# Nanobody edits against ribosomal protein bL27

The target is large ribosomal subunit protein bL27 from unclassified Candidatus Dependentiae.

Target sequence: MATSKSGGSTSNGRDSIGKRLGCKRFDNQFVNCGEILVRQRGTKVNPGNNVKRGKDDTLFAIKPGFVKYYSGFKGRKFVKILEKLEA

Starting nanobody, numbered sequentially along the chain: QVQLVETGGGLVQAGGSLRLSCVASGGTSSIYLYGWFRQAPGKERDFVAGIFVEGGPTYYQDSVKGRFTISRDNAKNTVYLQMNSLKPEDTAVYYCKAYLRTSDYIYGSKTVWGRGTLVTVSS

Every structure and binding outcome here comes from computation, not from experiment.

## Candidate 1: R101Q and Y107D

The predicted effect of R101Q and Y107D on binding is a reduction from the starting design, which remains the baseline. In CDR3, Arg101 grazes target Phe26, while Gln101 has no lasting contact. Asp107 turns the tyrosine's packing against target Lys77 into a salt bridge. That charge pair may not repay the cost of shedding water and losing the ring.

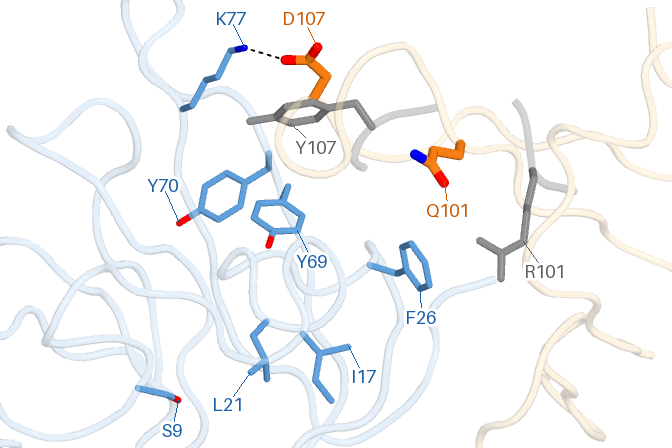
R101Q and Y107D near target Phe26 and Lys77, with old side chains gray, new ones orange and target residues blue. Throughout, dashed lines are the polar contacts of just the one model drawn; only those that persist from model to model count as bonds in the text.

## Candidate 2: Y105F and I106S

The Y105F/I106S variant's modelled interaction loses strength against the baseline, and it is set aside. In CDR3, Tyr105 rests on target Phe26, and Ile106 on target Gly18, Cys23 and Tyr69. The variant cannot be placed reliably, so its contacts are unknown. Small, polar serine may cover this patch poorly.

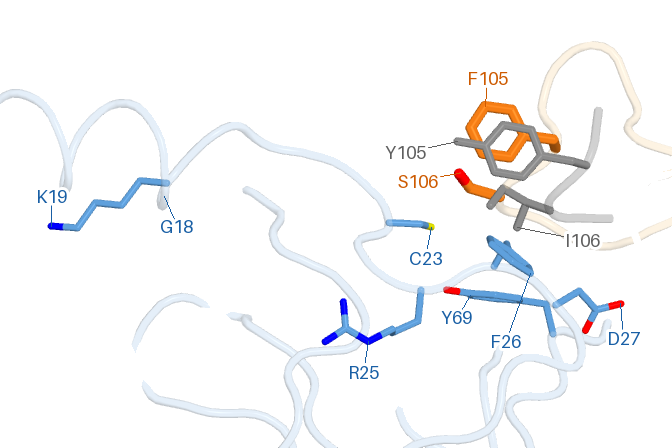
Y105F and I106S near target Gly18, Cys23, Phe26 and Tyr69.

## Candidate 3: F52Y and L100W

F52Y with L100W is flagged for a possible gain in predicted affinity. In CDR2, Phe52 only leans on target Gln29. Tyr52 keeps that contact, adds target Phe30 and hydrogen-bonds to the backbone of target Asn28 and Phe30. CDR3 position 100 has no persistent contact as either residue, so the new hydroxyl is the likelier cause, though it is not isolated. Both edits enter the baseline.

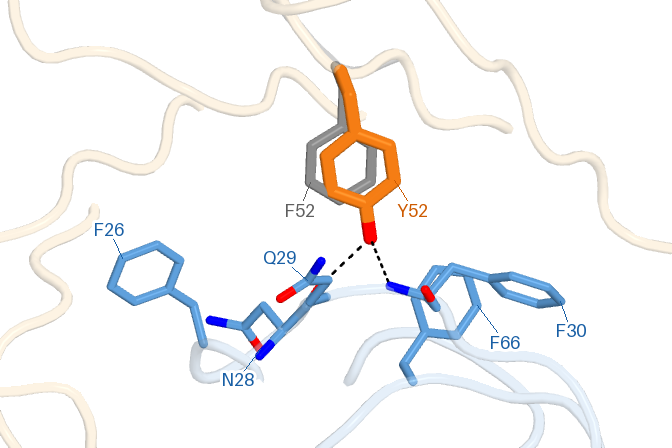
F52Y beside target Asn28, Gln29 and Phe30.

## Candidate 4: L33Y and Y99L

The L33Y/Y99L variant is expected to bind far less avidly than the baseline and is dropped. CDR1 Leu33 normally meets target Leu85, and CDR3 Tyr99 lies against target Asn28. No dependable binding mode emerges, so contacts cannot explain the loss.

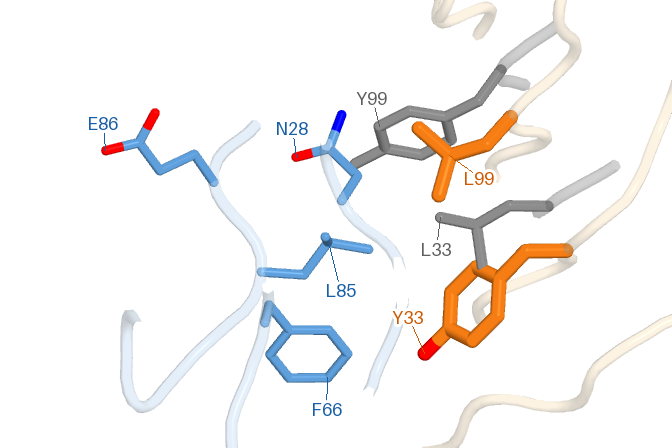
L33Y and Y99L near target Asn28 and Leu85.

## Candidate 5: S103H

Per the model, S103H probably leaves recognition of the target intact. Serine and histidine alike only brush target Ser16, suggesting that this CDR3 position is peripheral. The baseline keeps Ser103.

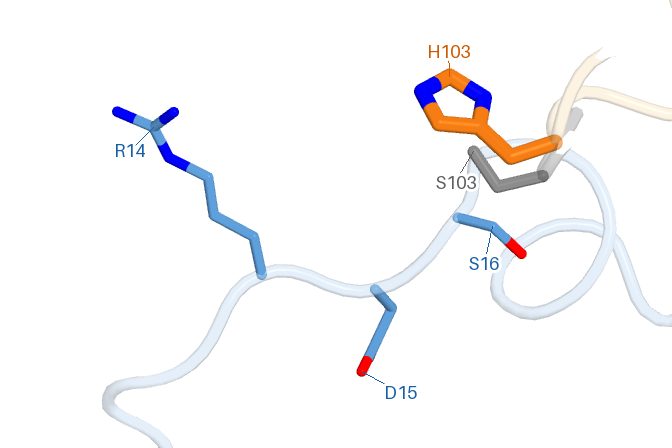
S103H near target Arg14, Asp15 and Ser16.

## Candidate 6: I106P

The computed effect of I106P on binding is an improvement. Ile106 contacts target Cys23 and Tyr69, whereas Pro106 contacts Cys23 and Phe26 and forms a backbone-to-backbone hydrogen bond with target Asp27. Binder Tyr32 and Tyr52 also reach Phe26, as Arg101 leaves it. Proline has no amide hydrogen to donate, so its ring plausibly holds the loop with the carbonyl ready to accept. Pro106 joins the baseline.

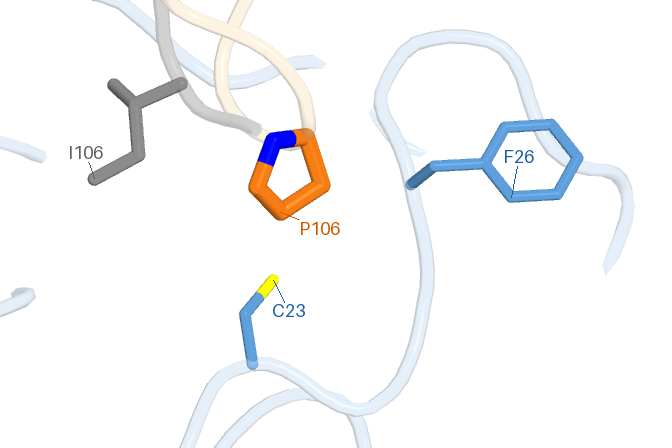
I106P beside target Cys23 and Phe26, with the old binder overlaid on the new pose.

## Candidate 7: Y105P and P106I

With Y105P and P106I, the predicted interaction weakens, and the baseline stands. Pro105 keeps the tyrosine's contact with target Phe26 and takes over the backbone bond to target Asp27, while Ile106 returns to target Cys23 and Tyr69. Binder Tyr32 and Tyr52 both lose Phe26. The backbone bond alone seems insufficient without the surrounding aromatic packing.

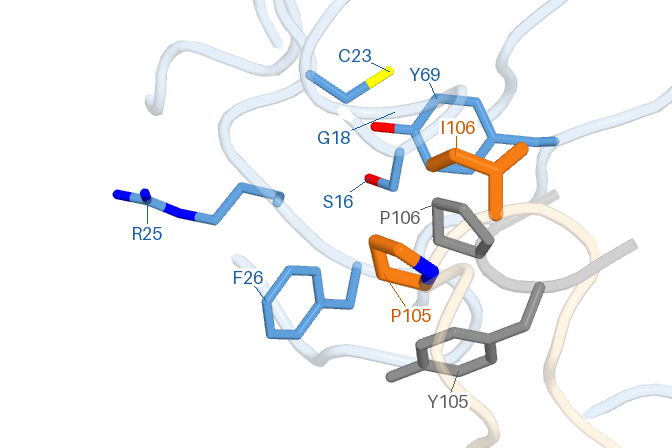
Y105P and P106I near target Cys23, Phe26 and Tyr69.

## Candidate 8: Y52W and Y107F

Y52W with Y107F is flagged for a possible large loss of predicted affinity and is not kept. Trp52 touches target Asn28, Gln29 and Phe66 but lacks the tyrosine's backbone bonds. Phe107 retains target Cys23, Val45, Tyr69 and Lys77 and adds Ile17, Leu21 and Tyr70. The binder shifts, and its Tyr32 loses target Phe26 and the Asp27 backbone, which may outweigh the added hydrophobic contact.

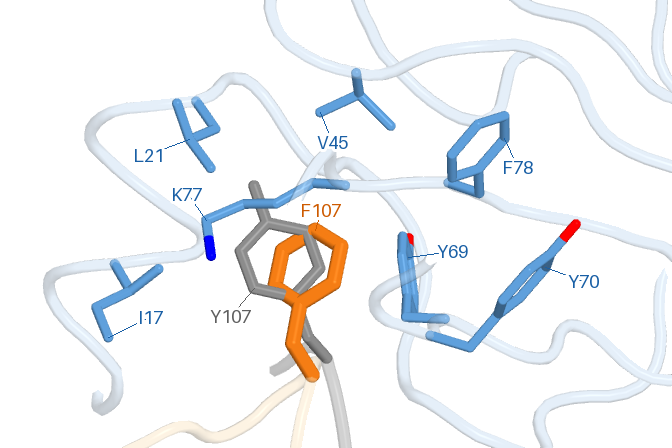
Y107F among target Ile17, Leu21, Val45 and Tyr69, with the old binder overlaid on the new pose.

## Candidate 9: Y32D and Y99W

The Y32D/Y99W variant is predicted to bind much less avidly, leaving the baseline unchanged. CDR1 Tyr32 normally rests on target Phe26 and hydrogen-bonds to Asn28 and the Asp27 backbone, while binder Tyr99 also meets Asn28. The variant's placement is uncertain. A short carboxylate near target Asp27 could be repelled, and tryptophan could crowd Asn28.

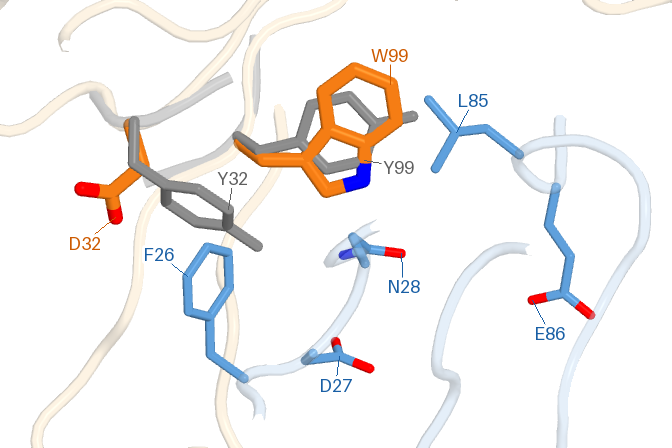
Y32D and Y99W near target Phe26, Asp27 and Asn28, overlaid on the earlier design's pose.

## Candidate 10: Y52K and Y105T

In the model, Y52K with Y105T probably impairs recognition severely, and neither is retained. Lys52 keeps none of the tyrosine's bonds or packing, and Thr105 only skims target Phe26. Binder Tyr32 loses Phe26 too. Binder Arg101 moves against that ring but apparently cannot replace three aromatic partners.

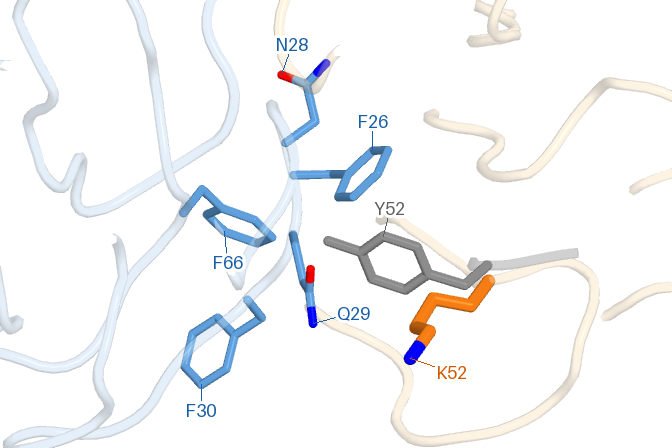
Y52K near target Phe26, Asn28, Gln29 and Phe30.

## Candidate 11: L33P

The predicted effect of L33P on binding is a large reduction, so Leu33 stays. Proline contacts target Phe26 instead of Leu85, and the binder shifts. Neighbouring Tyr32 loses its hydrogen bonds to target Asp27 and Asn28, suggesting that proline distorts this part of CDR1.

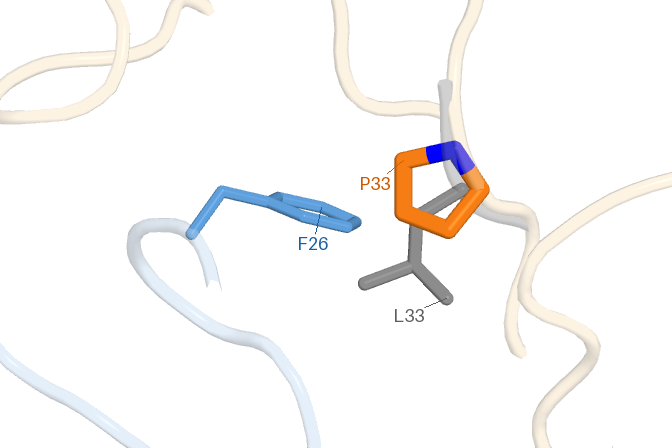
L33P beside target Phe26, with the old binder overlaid on the new pose.

## Candidate 12: L33V and Y52T

The L33V/Y52T variant's modelled interaction loses a great deal of strength, and the baseline holds. Val33 makes only glancing contact with target Leu85, Asn28 and Gln29. Thr52 keeps target Gln29 but neither backbone bond, and binder Tyr32 loses its bond to Asn28. Both replacements look too short, despite threonine's hydroxyl.

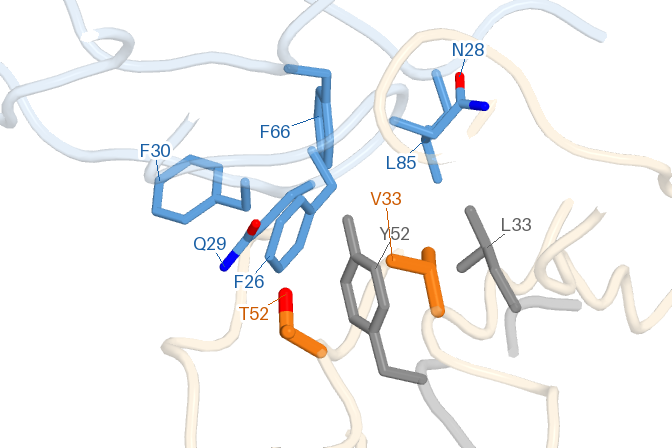
L33V and Y52T near target Asn28, Gln29, Phe30 and Leu85.

## Candidate 13: Y99M and S109N

Y99M with S109N is flagged for a possible steep fall in predicted affinity and is discarded. Met99 still touches target Asn28, but CDR3 position 109 switches its hydrogen bond from Asn28 to Asp27. The binder moves, and Pro106 loses target Phe26 and its Asp27 backbone bond. Either edit could be disturbing the loop.

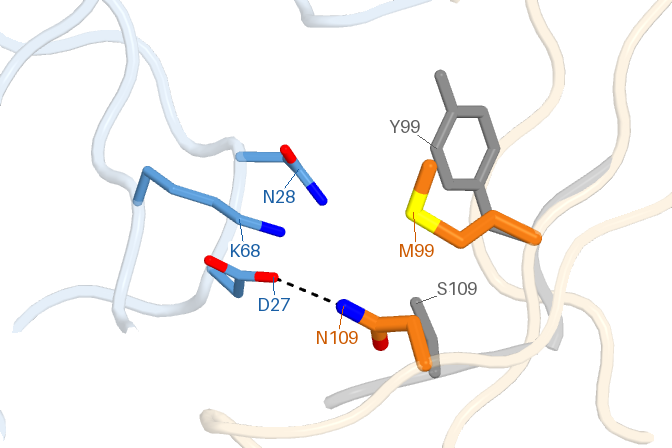
Y99M and S109N near target Asp27 and Asn28, with the old binder overlaid on the new pose.

## Candidate 14: Y107F

The Y107F variant is expected to bind far less avidly than the baseline, which keeps Tyr107. Phenylalanine again adds target Ile17, Leu21 and Tyr70 to the tyrosine's contacts. Binder Tyr32 and Tyr105 lose target Phe26, and Tyr32 trades its Asp27 backbone bond for other contacts with that residue. Without its hydroxyl, the ring may settle where it pulls the loops out of register. This edit could by itself account for the predicted loss in candidate 8.

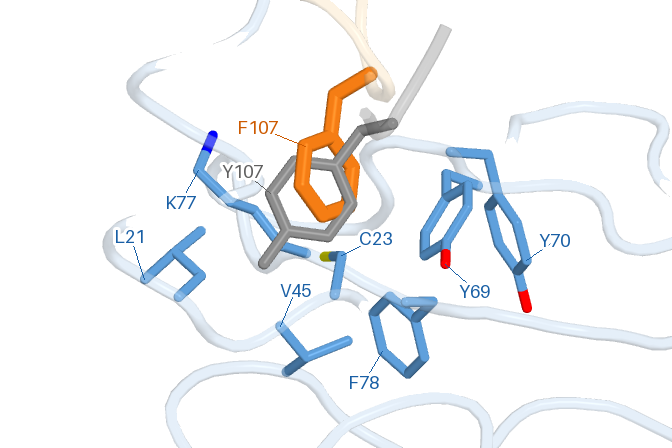
Y107F among target Leu21, Val45, Tyr69 and Tyr70, with the old binder overlaid on the new pose.

## Candidate 15: Y59T and Y107L

Per the model, Y59T with Y107L probably enhances recognition. In CDR2, Thr59 preserves the tyrosine's contacts with target Phe30 and Phe66, and binder Pro57 gains Phe30. Leu107 contacts only target Ile17 and Tyr69, while binder Pro106 trades target Cys23 for Gly18. Leucine may suit this hydrophobic patch without displacing the loops, though the two edits cannot be separated. Both enter the baseline.

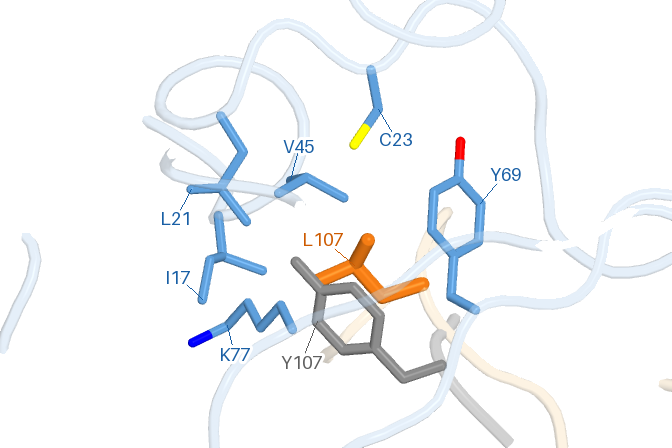
Y107L near target Ile17, Leu21 and Tyr69.

## Candidate 16: Y99S and D104W

The computed effect of Y99S and D104W on binding is a large reduction, and both are dropped. Tyr99 normally covers target Asn28, while CDR3 Asp104 only grazes target Ile17. No trustworthy complex emerges. Every replacement of Tyr99 accompanies a large predicted loss, but always alongside another edit.

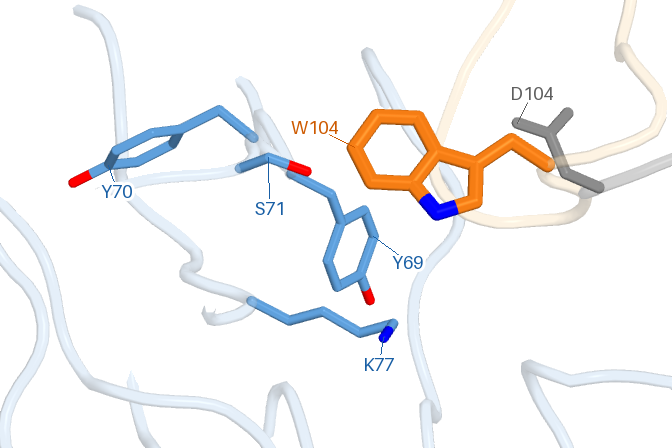
D104W near target Tyr69, Tyr70 and Lys77, overlaid on the earlier design's pose.

## Candidate 17: Y32L and L33D

With Y32L and L33D, the predicted interaction weakens sharply, so the baseline is unchanged. The variant's position is unresolved. Leucine's side chain cannot make the tyrosine's hydrogen bonds at target Asp27 and Asn28, and aspartate would put a charge beside hydrophobic target Leu85. Either could explain the result.

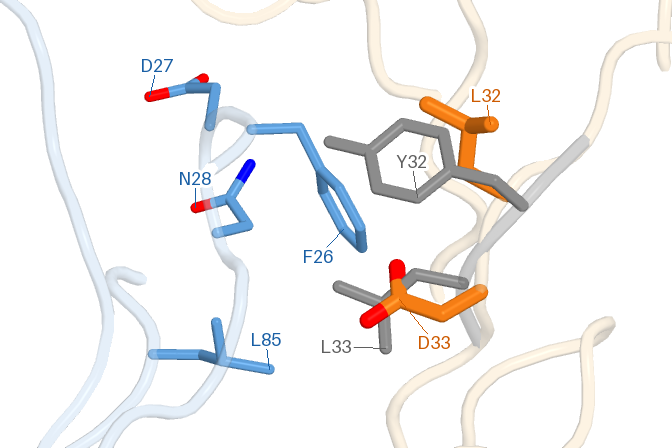
Y32L and L33D near target Phe26, Asp27, Asn28 and Leu85, overlaid on the earlier design's pose.

## Candidate 18: L33F and Y105G

L33F with Y105G is flagged for a possible large loss of predicted affinity and is not adopted. Phe33 keeps leucine's contacts with target Asn28 and Leu85, but Gly105 gives up target Phe26. The binder shifts, its Tyr32 loses Phe26, and Pro106 loses the Asp27 backbone bond. A floppier CDR3 or a crowded CDR1 may be responsible.

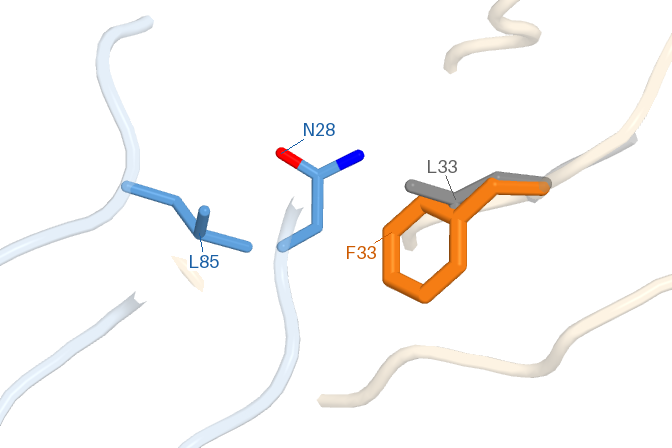
L33F beside target Asn28 and Leu85, with the old binder overlaid on the new pose.

## What this target wants from a binder

The best design overall is candidate 15, carrying F52Y, Y59T, L100W, I106P and Y107L. It is predicted to bind far better than the start, with a confidently modelled interface.

Final sequence: QVQLVETGGGLVQAGGSLRLSCVASGGTSSIYLYGWFRQAPGKERDFVAGIYVEGGPTTYQDSVKGRFTISRDNAKNTVYLQMNSLKPEDTAVYYCKAYWRTSDYPLGSKTVWGRGTLVTVSS

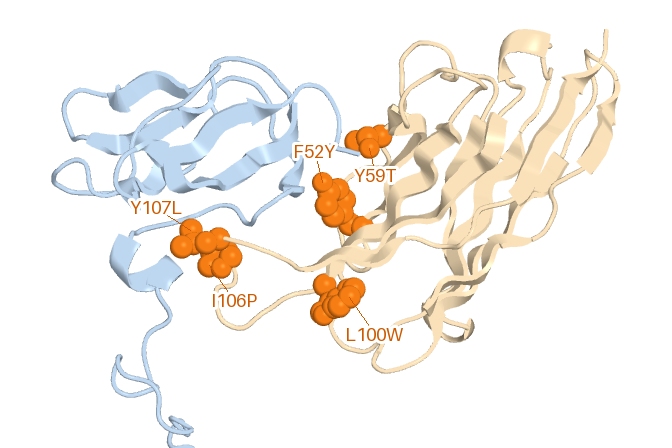
The final complex, with the target pale blue, the binder pale orange and side chains that differ from the start as orange spheres.

The predictions favor a binder built around target Phe26 to Phe30. Binder Tyr32, Tyr52, Tyr105 and Pro106 surround Phe26, and Tyr32, Tyr52 and Pro106 also hydrogen-bond to the target's backbone. Binder Leu33, Tyr99 and Ser109 support this core at target Asn28. At the edges, the predictions favor compact side chains, at least as a pair: Leu107 against target Ile17 and Tyr69, and Thr59 against target Phe30 and Phe66.

Binder Phe37, Phe47 and Trp113 cover the target's tail from Lys84 to Ala87, aided by a salt bridge from binder Asp46 to Lys84 and a bond from binder Lys97 to the Glu86 backbone. These positions are untested, as is binder Asp62, which sits near the like charge of target Glu83.

The clearest things to avoid are Pro33 and Phe107, each predicted to be very costly alone. Paired edits also argue against replacing binder Tyr32, Tyr52, Tyr99 or Tyr105. Extra contacts elsewhere do not appear to compensate for disturbing the hold on target Phe26 to Asn28.